# Shaping a minibinder for the MGS-like domain of carbamoyl phosphate synthase

The target is the MGS-like domain of the carbamoyl phosphate synthase large chain from Methanocorpusculum labreanum. Its site combines largely hydrophobic helical surfaces with loops whose backbones are available for hydrogen bonding.

Target sequence: NTIPLKGNVFISVTNDQKTEILPIARKLYDLGFSLYGTEGTVKFLAQNDIPMNLVRKVQEGSPNILDMIRALDVHLLINTPGDKNARADHLQIMRASIDYSIPYITTIFGAEAAVQAIESMKTNTITVEPLSHYHS

Starting 85-residue minibinder: DRREAIKRFFKELAKQNPELSDVFKALAEGKTIKKEDEPKLLEWAKQNKHKFTREQKELLLEAIFVGNMQYMYIYIKVQKILFID

This is the structural model for those sequences.
Amino acid sequence: NTIPLKGNVFISVTNDQKTEILPIARKLYDLGFSLYGTEGTVKFLAQNDIPMNLVRKVQEGSPNILDMIRALDVHLLINTPGDKNARADHLQIMRASIDYSIPYITTIFGAEAAVQAIESMKTNTITVEPLSHYHS
Amino acid sequence: DRREAIKRFFKELAKQNPELSDVFKALAEGKTIKKEDEPKLLEWAKQNKHKFTREQKELLLEAIFVGNMQYMYIYIKVQKILFID
Repeated sequence: NTIPLKGNVFISVTNDQKTEILPIARKLYDLGFSLYGTEGTVKFLAQNDIPMNLVRKVQEGSPNILDMIRALDVHLLINTPGDKNARADHLQIMRASIDYSIPYITTIFGAEAAVQAIESMKTNTITVEPLSHYHS
Repeated sequence: DRREAIKRFFKELAKQNPELSDVFKALAEGKTIKKEDEPKLLEWAKQNKHKFTREQKELLLEAIFVGNMQYMYIYIKVQKILFID
């Protein structure tokens, strides 16, 4: 019921946001997440030394991202649709993510906030003493 | 920046909705919503979703996300209300 601190993250972003998603994806990878994405995103991040697993778009057949959601094989989704076809898949993905209680983030700013929160929560989980002890 | 836009958005919502002022002030500051206030937020979202652009709905979700990450159910419920229902 909390944001995941480990597991599988699906990332698919429109072309004009690929440079913005790069530092976010790198942090997720460095934090130990396994990354999954659609072809364009996978190719871009691979060119930047971030390994990702390829997942089919909804329209490309099975297995696809909806199958991963239904199998609970994805724990966080970051999807920023840019065109009409991507928007149609977006609604199917959002409905499935809601039905299976998987967080579905649709903006770069949201993805950045998620990464910052995950970093913070992993730091606080390691620290036994509350940070308020040091912030008087 | 984006954080300041969120603060301005929620401060205006608090002004326009005095009965939920504490909820919107908490969201503006990235704070967790009290459990007893969750139904008020959900009902408000149901009644007011038509008033907001997609971008404004995303600002609302982002603020809920930041303040309530340990309790993702409220984020998911509001997302359903704003975009599915």

All structures and outcomes here are computed rather than measured, so real binding may differ.

The starting design, our first lead, meets the target mainly through helix 4, helix 5 and the loop between them. Every substitution is made in the binder, on the current lead, and carries forward only if its design takes the lead.

## F65Y and F83L

After F65Y and F83L, the predicted affinity is far lower. In the lead, F65 on helix 4 sits among target I3, I105, A113 and A114, while F83 on helix 5 rests against target M94. The variant cannot be placed reliably. Burying a tyrosine hydroxyl among nonpolar groups may be costly, but either substitution could be responsible.

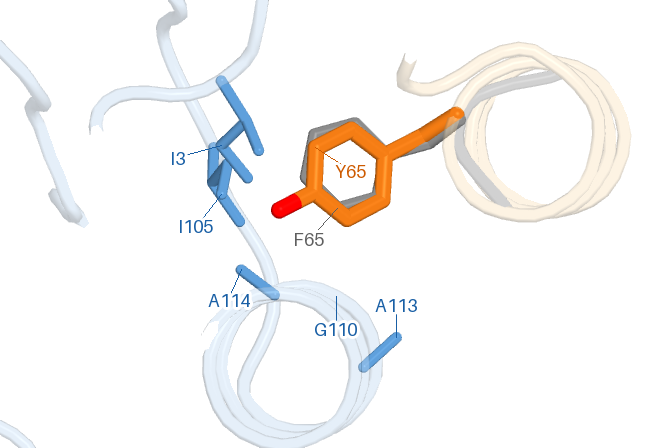
F65Y overlaid on the lead's pose, with the old side chain gray, the new one orange, and target I3, I105, A113 and A114 blue. Dashes in these pictures mark polar contacts in a single prediction; the text counts only contacts that most of the models share.

## M69I, Y71T, Q79F and I84W

Carrying M69I, Y71T, Q79F and I84W, the modelled complex appears far less stable than the current lead. Binder M69 originally touches target I3 and A117, Y71 grazes N1, and I84 lies against M94, R95 and I98. Phenylalanine cannot reproduce the hydrogen bond from binder Q79 to the target Y104 backbone, although without a dependable new structure this explanation is tentative.

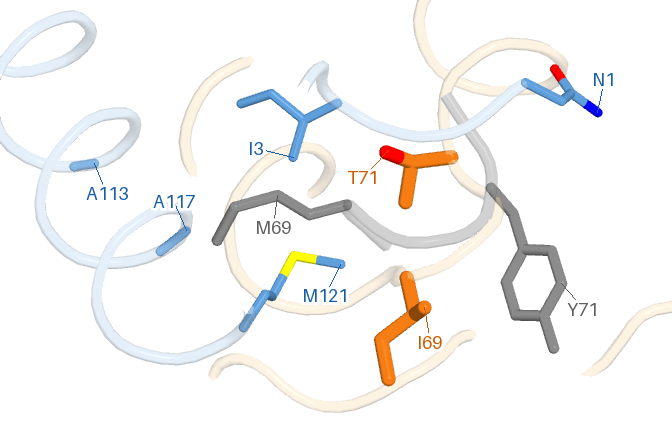
M69I and Y71T overlaid on the lead's pose near target N1, I3 and A117.

## R2K, E58Q, F65Y and Y71L

The design with R2K, E58Q, F65Y and Y71L is predicted to be a much worse binder. The lead's R2 and E58 contact target F109 and T107, respectively; the new contacts are uncertain. A second setback involving F65Y adds suspicion about its hydroxyl without isolating it.

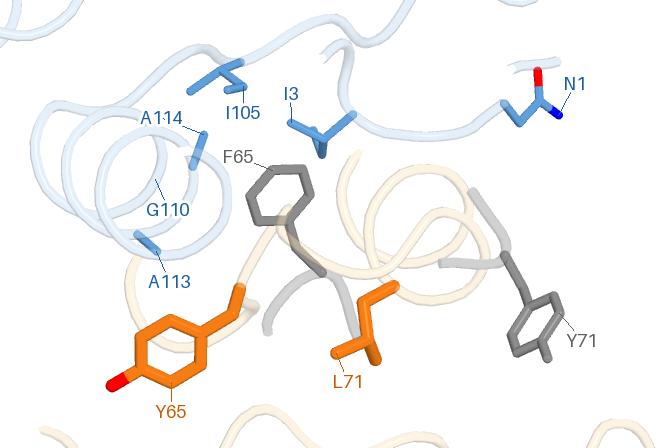
F65Y and Y71L near target N1, I3, I105 and A114.

## F65I and F83S

The F65I and F83S variant's computed grip is far looser than before, with no trustworthy bound arrangement. Isoleucine keeps position 65 hydrophobic, whereas a small, polar serine would probably leave target M94 uncovered. This design alone cannot separate their effects.

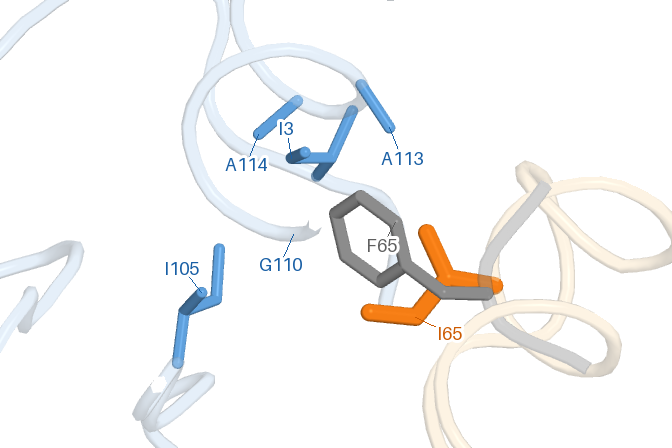
F65I overlaid on the lead's pose among target I3, I105, A113 and A114.

## R2E, R3N, Q70G and Y75E

After R2E, R3N, Q70G and Y75E, the expected affinity drops sharply, and the binder's placement is unresolved. In the lead, R2 touches target F109, R3 has no lasting partner, Q70 meets target M121, and Y75 hydrogen-bonds to the target Y104 backbone. Losing that bond or loosening the loop with glycine could each contribute.

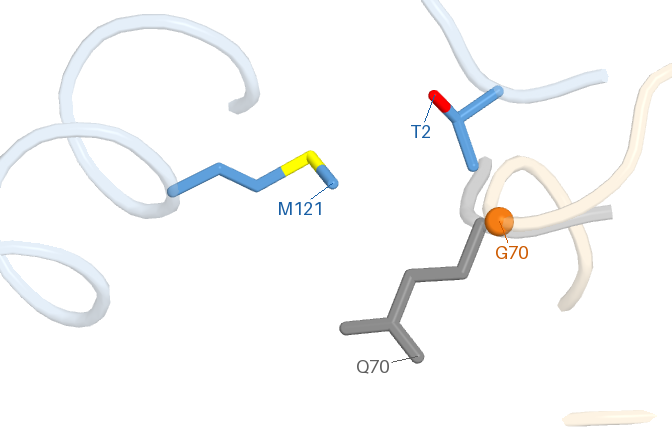
Q70G overlaid on the lead's pose beside target T2 and M121.

## E62R and I84P

With E62R and I84P, the predicted complex is far less stable and has no reliable geometry. Arginine reverses the charge of binder E62, which lies against target F109. Proline may distort the end of helix 5, where I84 covers target M94, R95 and I98.

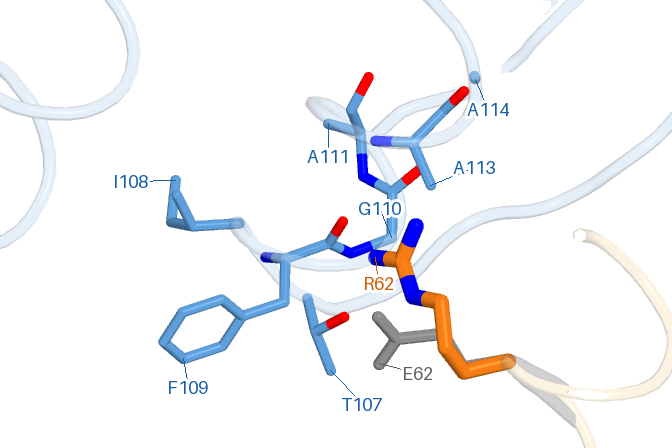
E62R overlaid on the lead's pose near target T107, F109 and G110.

## R2Q, I6V, Y73G and K80A

Together, R2Q, I6V, Y73G and K80A are predicted to be a neutral change. Binder position 2 lets go of target F109, and F65 of A113, while positions 6 and 73 remain peripheral. Alanine at 80 still reaches target I98, suggesting that the long lysine is dispensable. The starting design remains the lead.

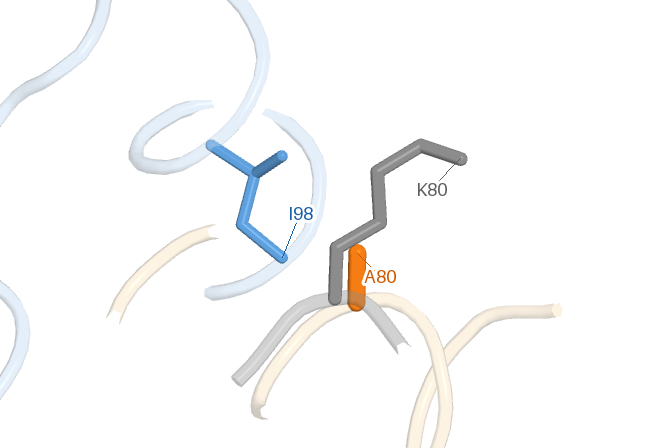
K80A beside target I98.

## R2V, E58T, Q70S and I84W

The R2V, E58T, Q70S and I84W variant's modelled grip is much looser. The first three substitutions shorten side chains touching target F109, T107 and M121, while tryptophan may be too bulky beside M94, R95 and I98. No credible pose emerges to distinguish these causes.

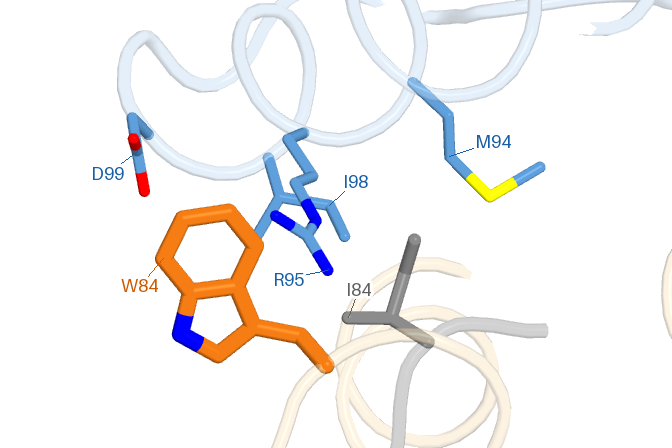
I84W near target M94, R95, I98 and D99.

## F65I and I84F

After F65I and I84F, the predicted affinity is far higher, and this design becomes the current lead. Binder I65 gives up target I3, retains I105, A113 and A114, and adds G110. A compact, branched side chain may suit this surface, where glycine and alanines allow a close approach to the helix.

Binder F84 keeps the contacts with target M94, R95 and I98 but offers them a broad nonpolar face, and Y75 now also leans against target Y104. Neither substitution is tested alone, but the earlier failure of F65I with F83S now seems to depend on its partner substitution.

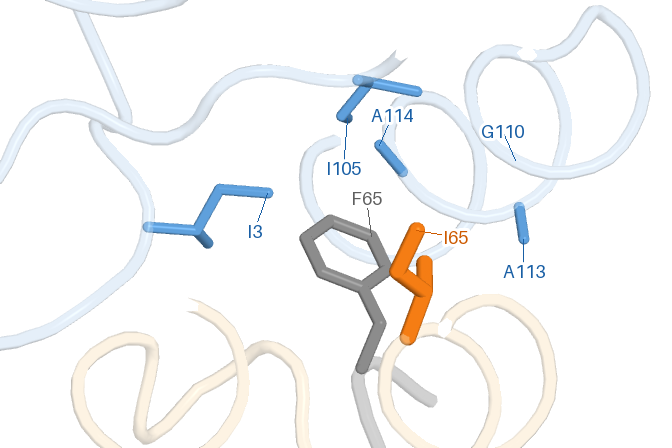
F65I among target I3, I105, G110, A113 and A114.

## Y75F, I76V, F83S and F84W

Carrying Y75F, I76V, F83S and F84W, the computed complex appears far less stable than the current lead, and its arrangement is uncertain. Helix 5 loses the tyrosine hydroxyl near target Y104, some bulk against I98, S101 and P103, and a ring over M94, while position 84 grows. F83S and tryptophan at 84 have both accompanied earlier losses, making them plausible suspects.

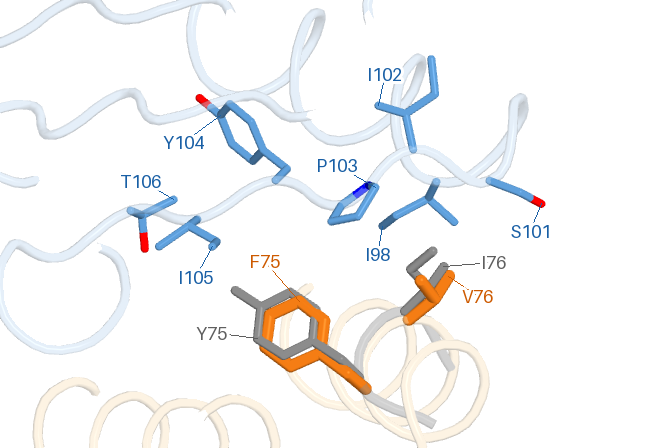
I76V and Y75F overlaid on the lead's pose near target I98, S101, P103 and Y104.

## I33L, R54Y, E62D and M69P

The design with I33L, R54Y, E62D and M69P is predicted to be a better binder, and all four substitutions pass into the new lead. Where R54 had no lasting contact, Y54 lies against target R87 and hydrogen-bonds to H90. Tyrosine offers a ring and a hydroxyl without placing positive charge near that arginine.

The shorter binder D62 keeps its hydrogen bond to target T107 and contact with F109, and now also nestles against T107. P69 preserves the backbone hydrogen bond and packing with target I3 while adding A117 and M121, perhaps stiffening the loop too. L33 makes no steady contact. Elsewhere, binder E58 gains a hydrogen bond to target T106, Q79 reaches I98 and F84 reaches L91, so no single substitution can take the credit.

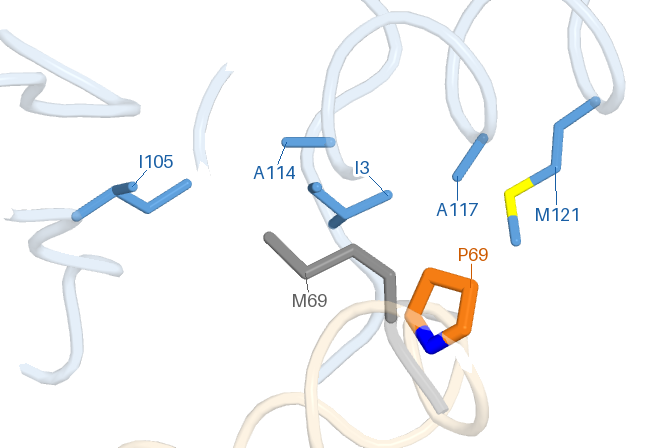
M69P near target I3, A117 and M121.

## Y54F, D62N, I65M and Q70W

The Y54F, D62N, I65M and Q70W variant's expected grip is far looser. Binder F54 retains target R87 but cannot hydrogen-bond to H90, and M65 loses A113 and A114. Binder N62 trades its packing for a bond to the target G110 backbone. W70 spreads over target A117, S120 and M121, yet neighbouring P69 loses both its backbone bond and its packing with I3. The new contacts may come at the expense of the overall fit.

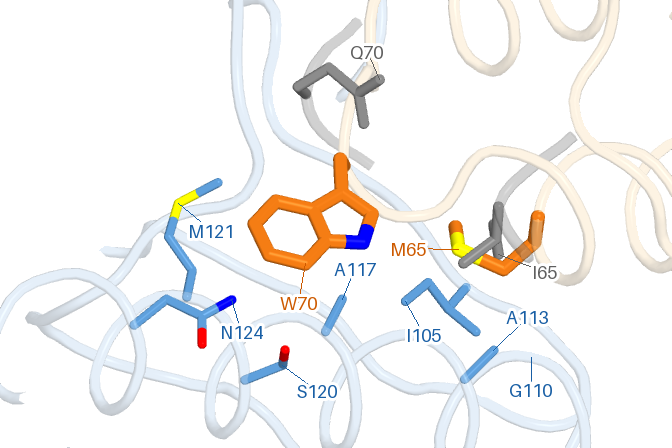
I65M and Q70W near target I105, G110, A117, S120 and M121.

## E58D, Y71D, K80F and F83M

After E58D, Y71D, K80F and F83M, the predicted affinity is about the same, so the lead stands. Each new residue keeps its target partners: D58 has T106 and T107, D71 grazes N1, F80 has I98, and M83 has M94. Binder Q70 gains contacts with target T2 and M121, while Y54 loses its H90 bond and P69 its packing against I3. These shifts may be minor or may cancel.

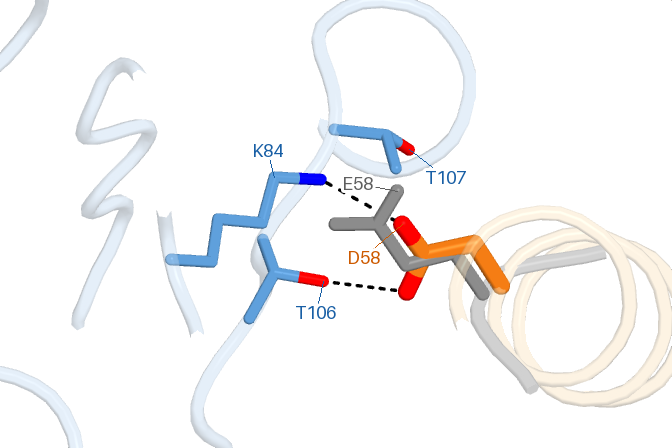
E58D near target K84, T106 and T107.

## Y54H and P69L

With Y54H and P69L, the modelled complex appears less stable than the current lead. Binder H54 loses target R87 and only brushes H90. L69 keeps the backbone bond to target I3 but exchanges M121 for A114. The loss at 54 is the more visible explanation, although a more flexible loop could also matter.

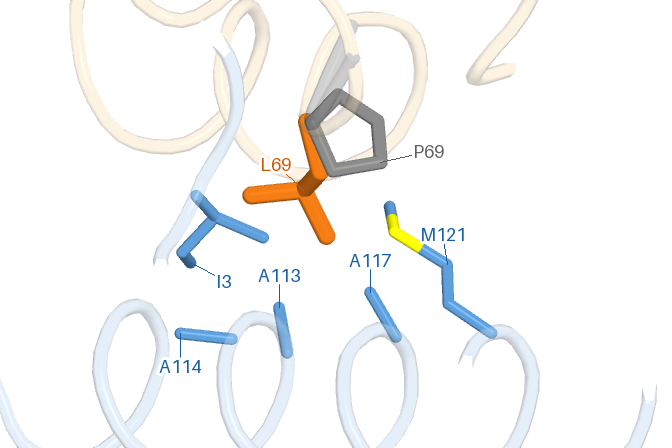
P69L near target I3, A114, A117 and M121.

## Y75I and F84N

The design with Y75I and F84N is predicted to be a far worse binder. I75 loses both the hydrogen bond and the packing with target Y104. N84 hydrogen-bonds to target R95 and still touches I98, but leaves L91 and M94, while binder I65 slips from target G110 and A113. New polar contacts apparently do not repay the lost packing.

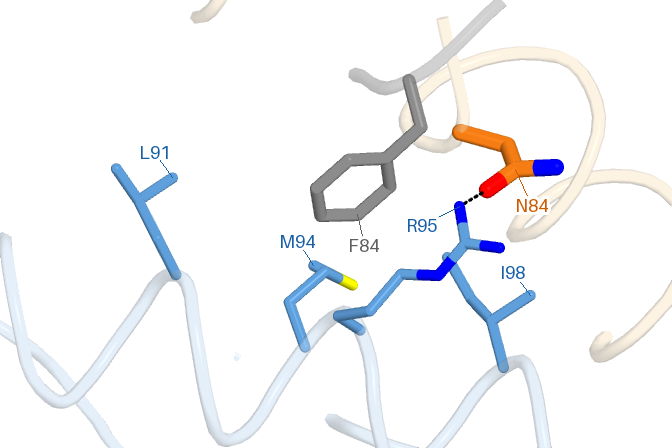
F84N near target L91, M94, R95 and I98.

## R2Y and I76W

The R2Y and I76W variant's computed grip is about as tight as before, and neither substitution is kept. Binder Y2 touches target F109 as arginine did. W76 retains target I98, S101 and P103 and adds packing with I102 and a hydrogen bond to its backbone. The contacts do not explain why this brings no gain.

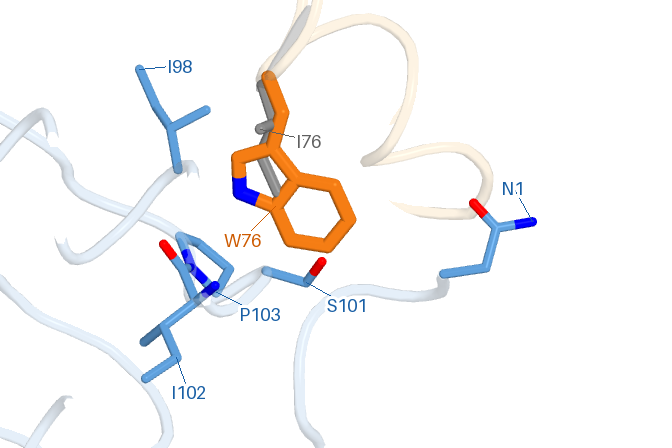
I76W near target I98, S101, I102 and P103.

## What this target wants from a binder

The best design carries I33L, R54Y, E62D, F65I, M69P and I84F. It has a confidently modelled interface and is predicted to bind far better than the start.

Final sequence: DRREAIKRFFKELAKQNPELSDVFKALAEGKTLKKEDEPKLLEWAKQNKHKFTYEQKELLLDAIIVGNPQYMYIYIKVQKILFFD

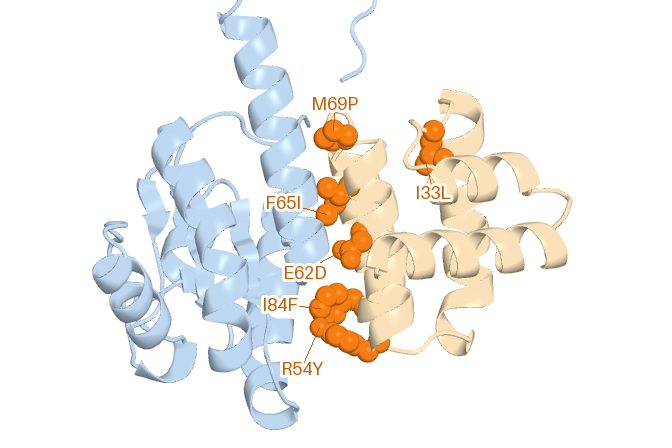
The final complex, with the target pale blue, the binder pale orange and side chains that differ from the start as orange spheres.

Because substitutions come in groups, preferences at single positions are inferences. On binder helix 4, the predictions favor tyrosine at 54 against target R87 and H90, acidic residues at 58 and 62 beside T106 and T107, and compact isoleucine at 65 over I105, G110, A113 and A114. In the binder's loop, they favor proline at 69, with its backbone bonded to target I3.

On helix 5, they favor keeping Y75 and Q79 bonded to the target Y104 backbone, phenylalanine or methionine at 83 over target M94, and phenylalanine at 84 across L91, M94, R95 and I98. Binder positions 2 and 80 appear tolerant, and 76 accepts a larger hydrophobic residue.

The predictions argue against tyrosine or methionine at 65, removing the acid at 62, replacing Y75, serine at 83, and tryptophan, proline or asparagine at 84.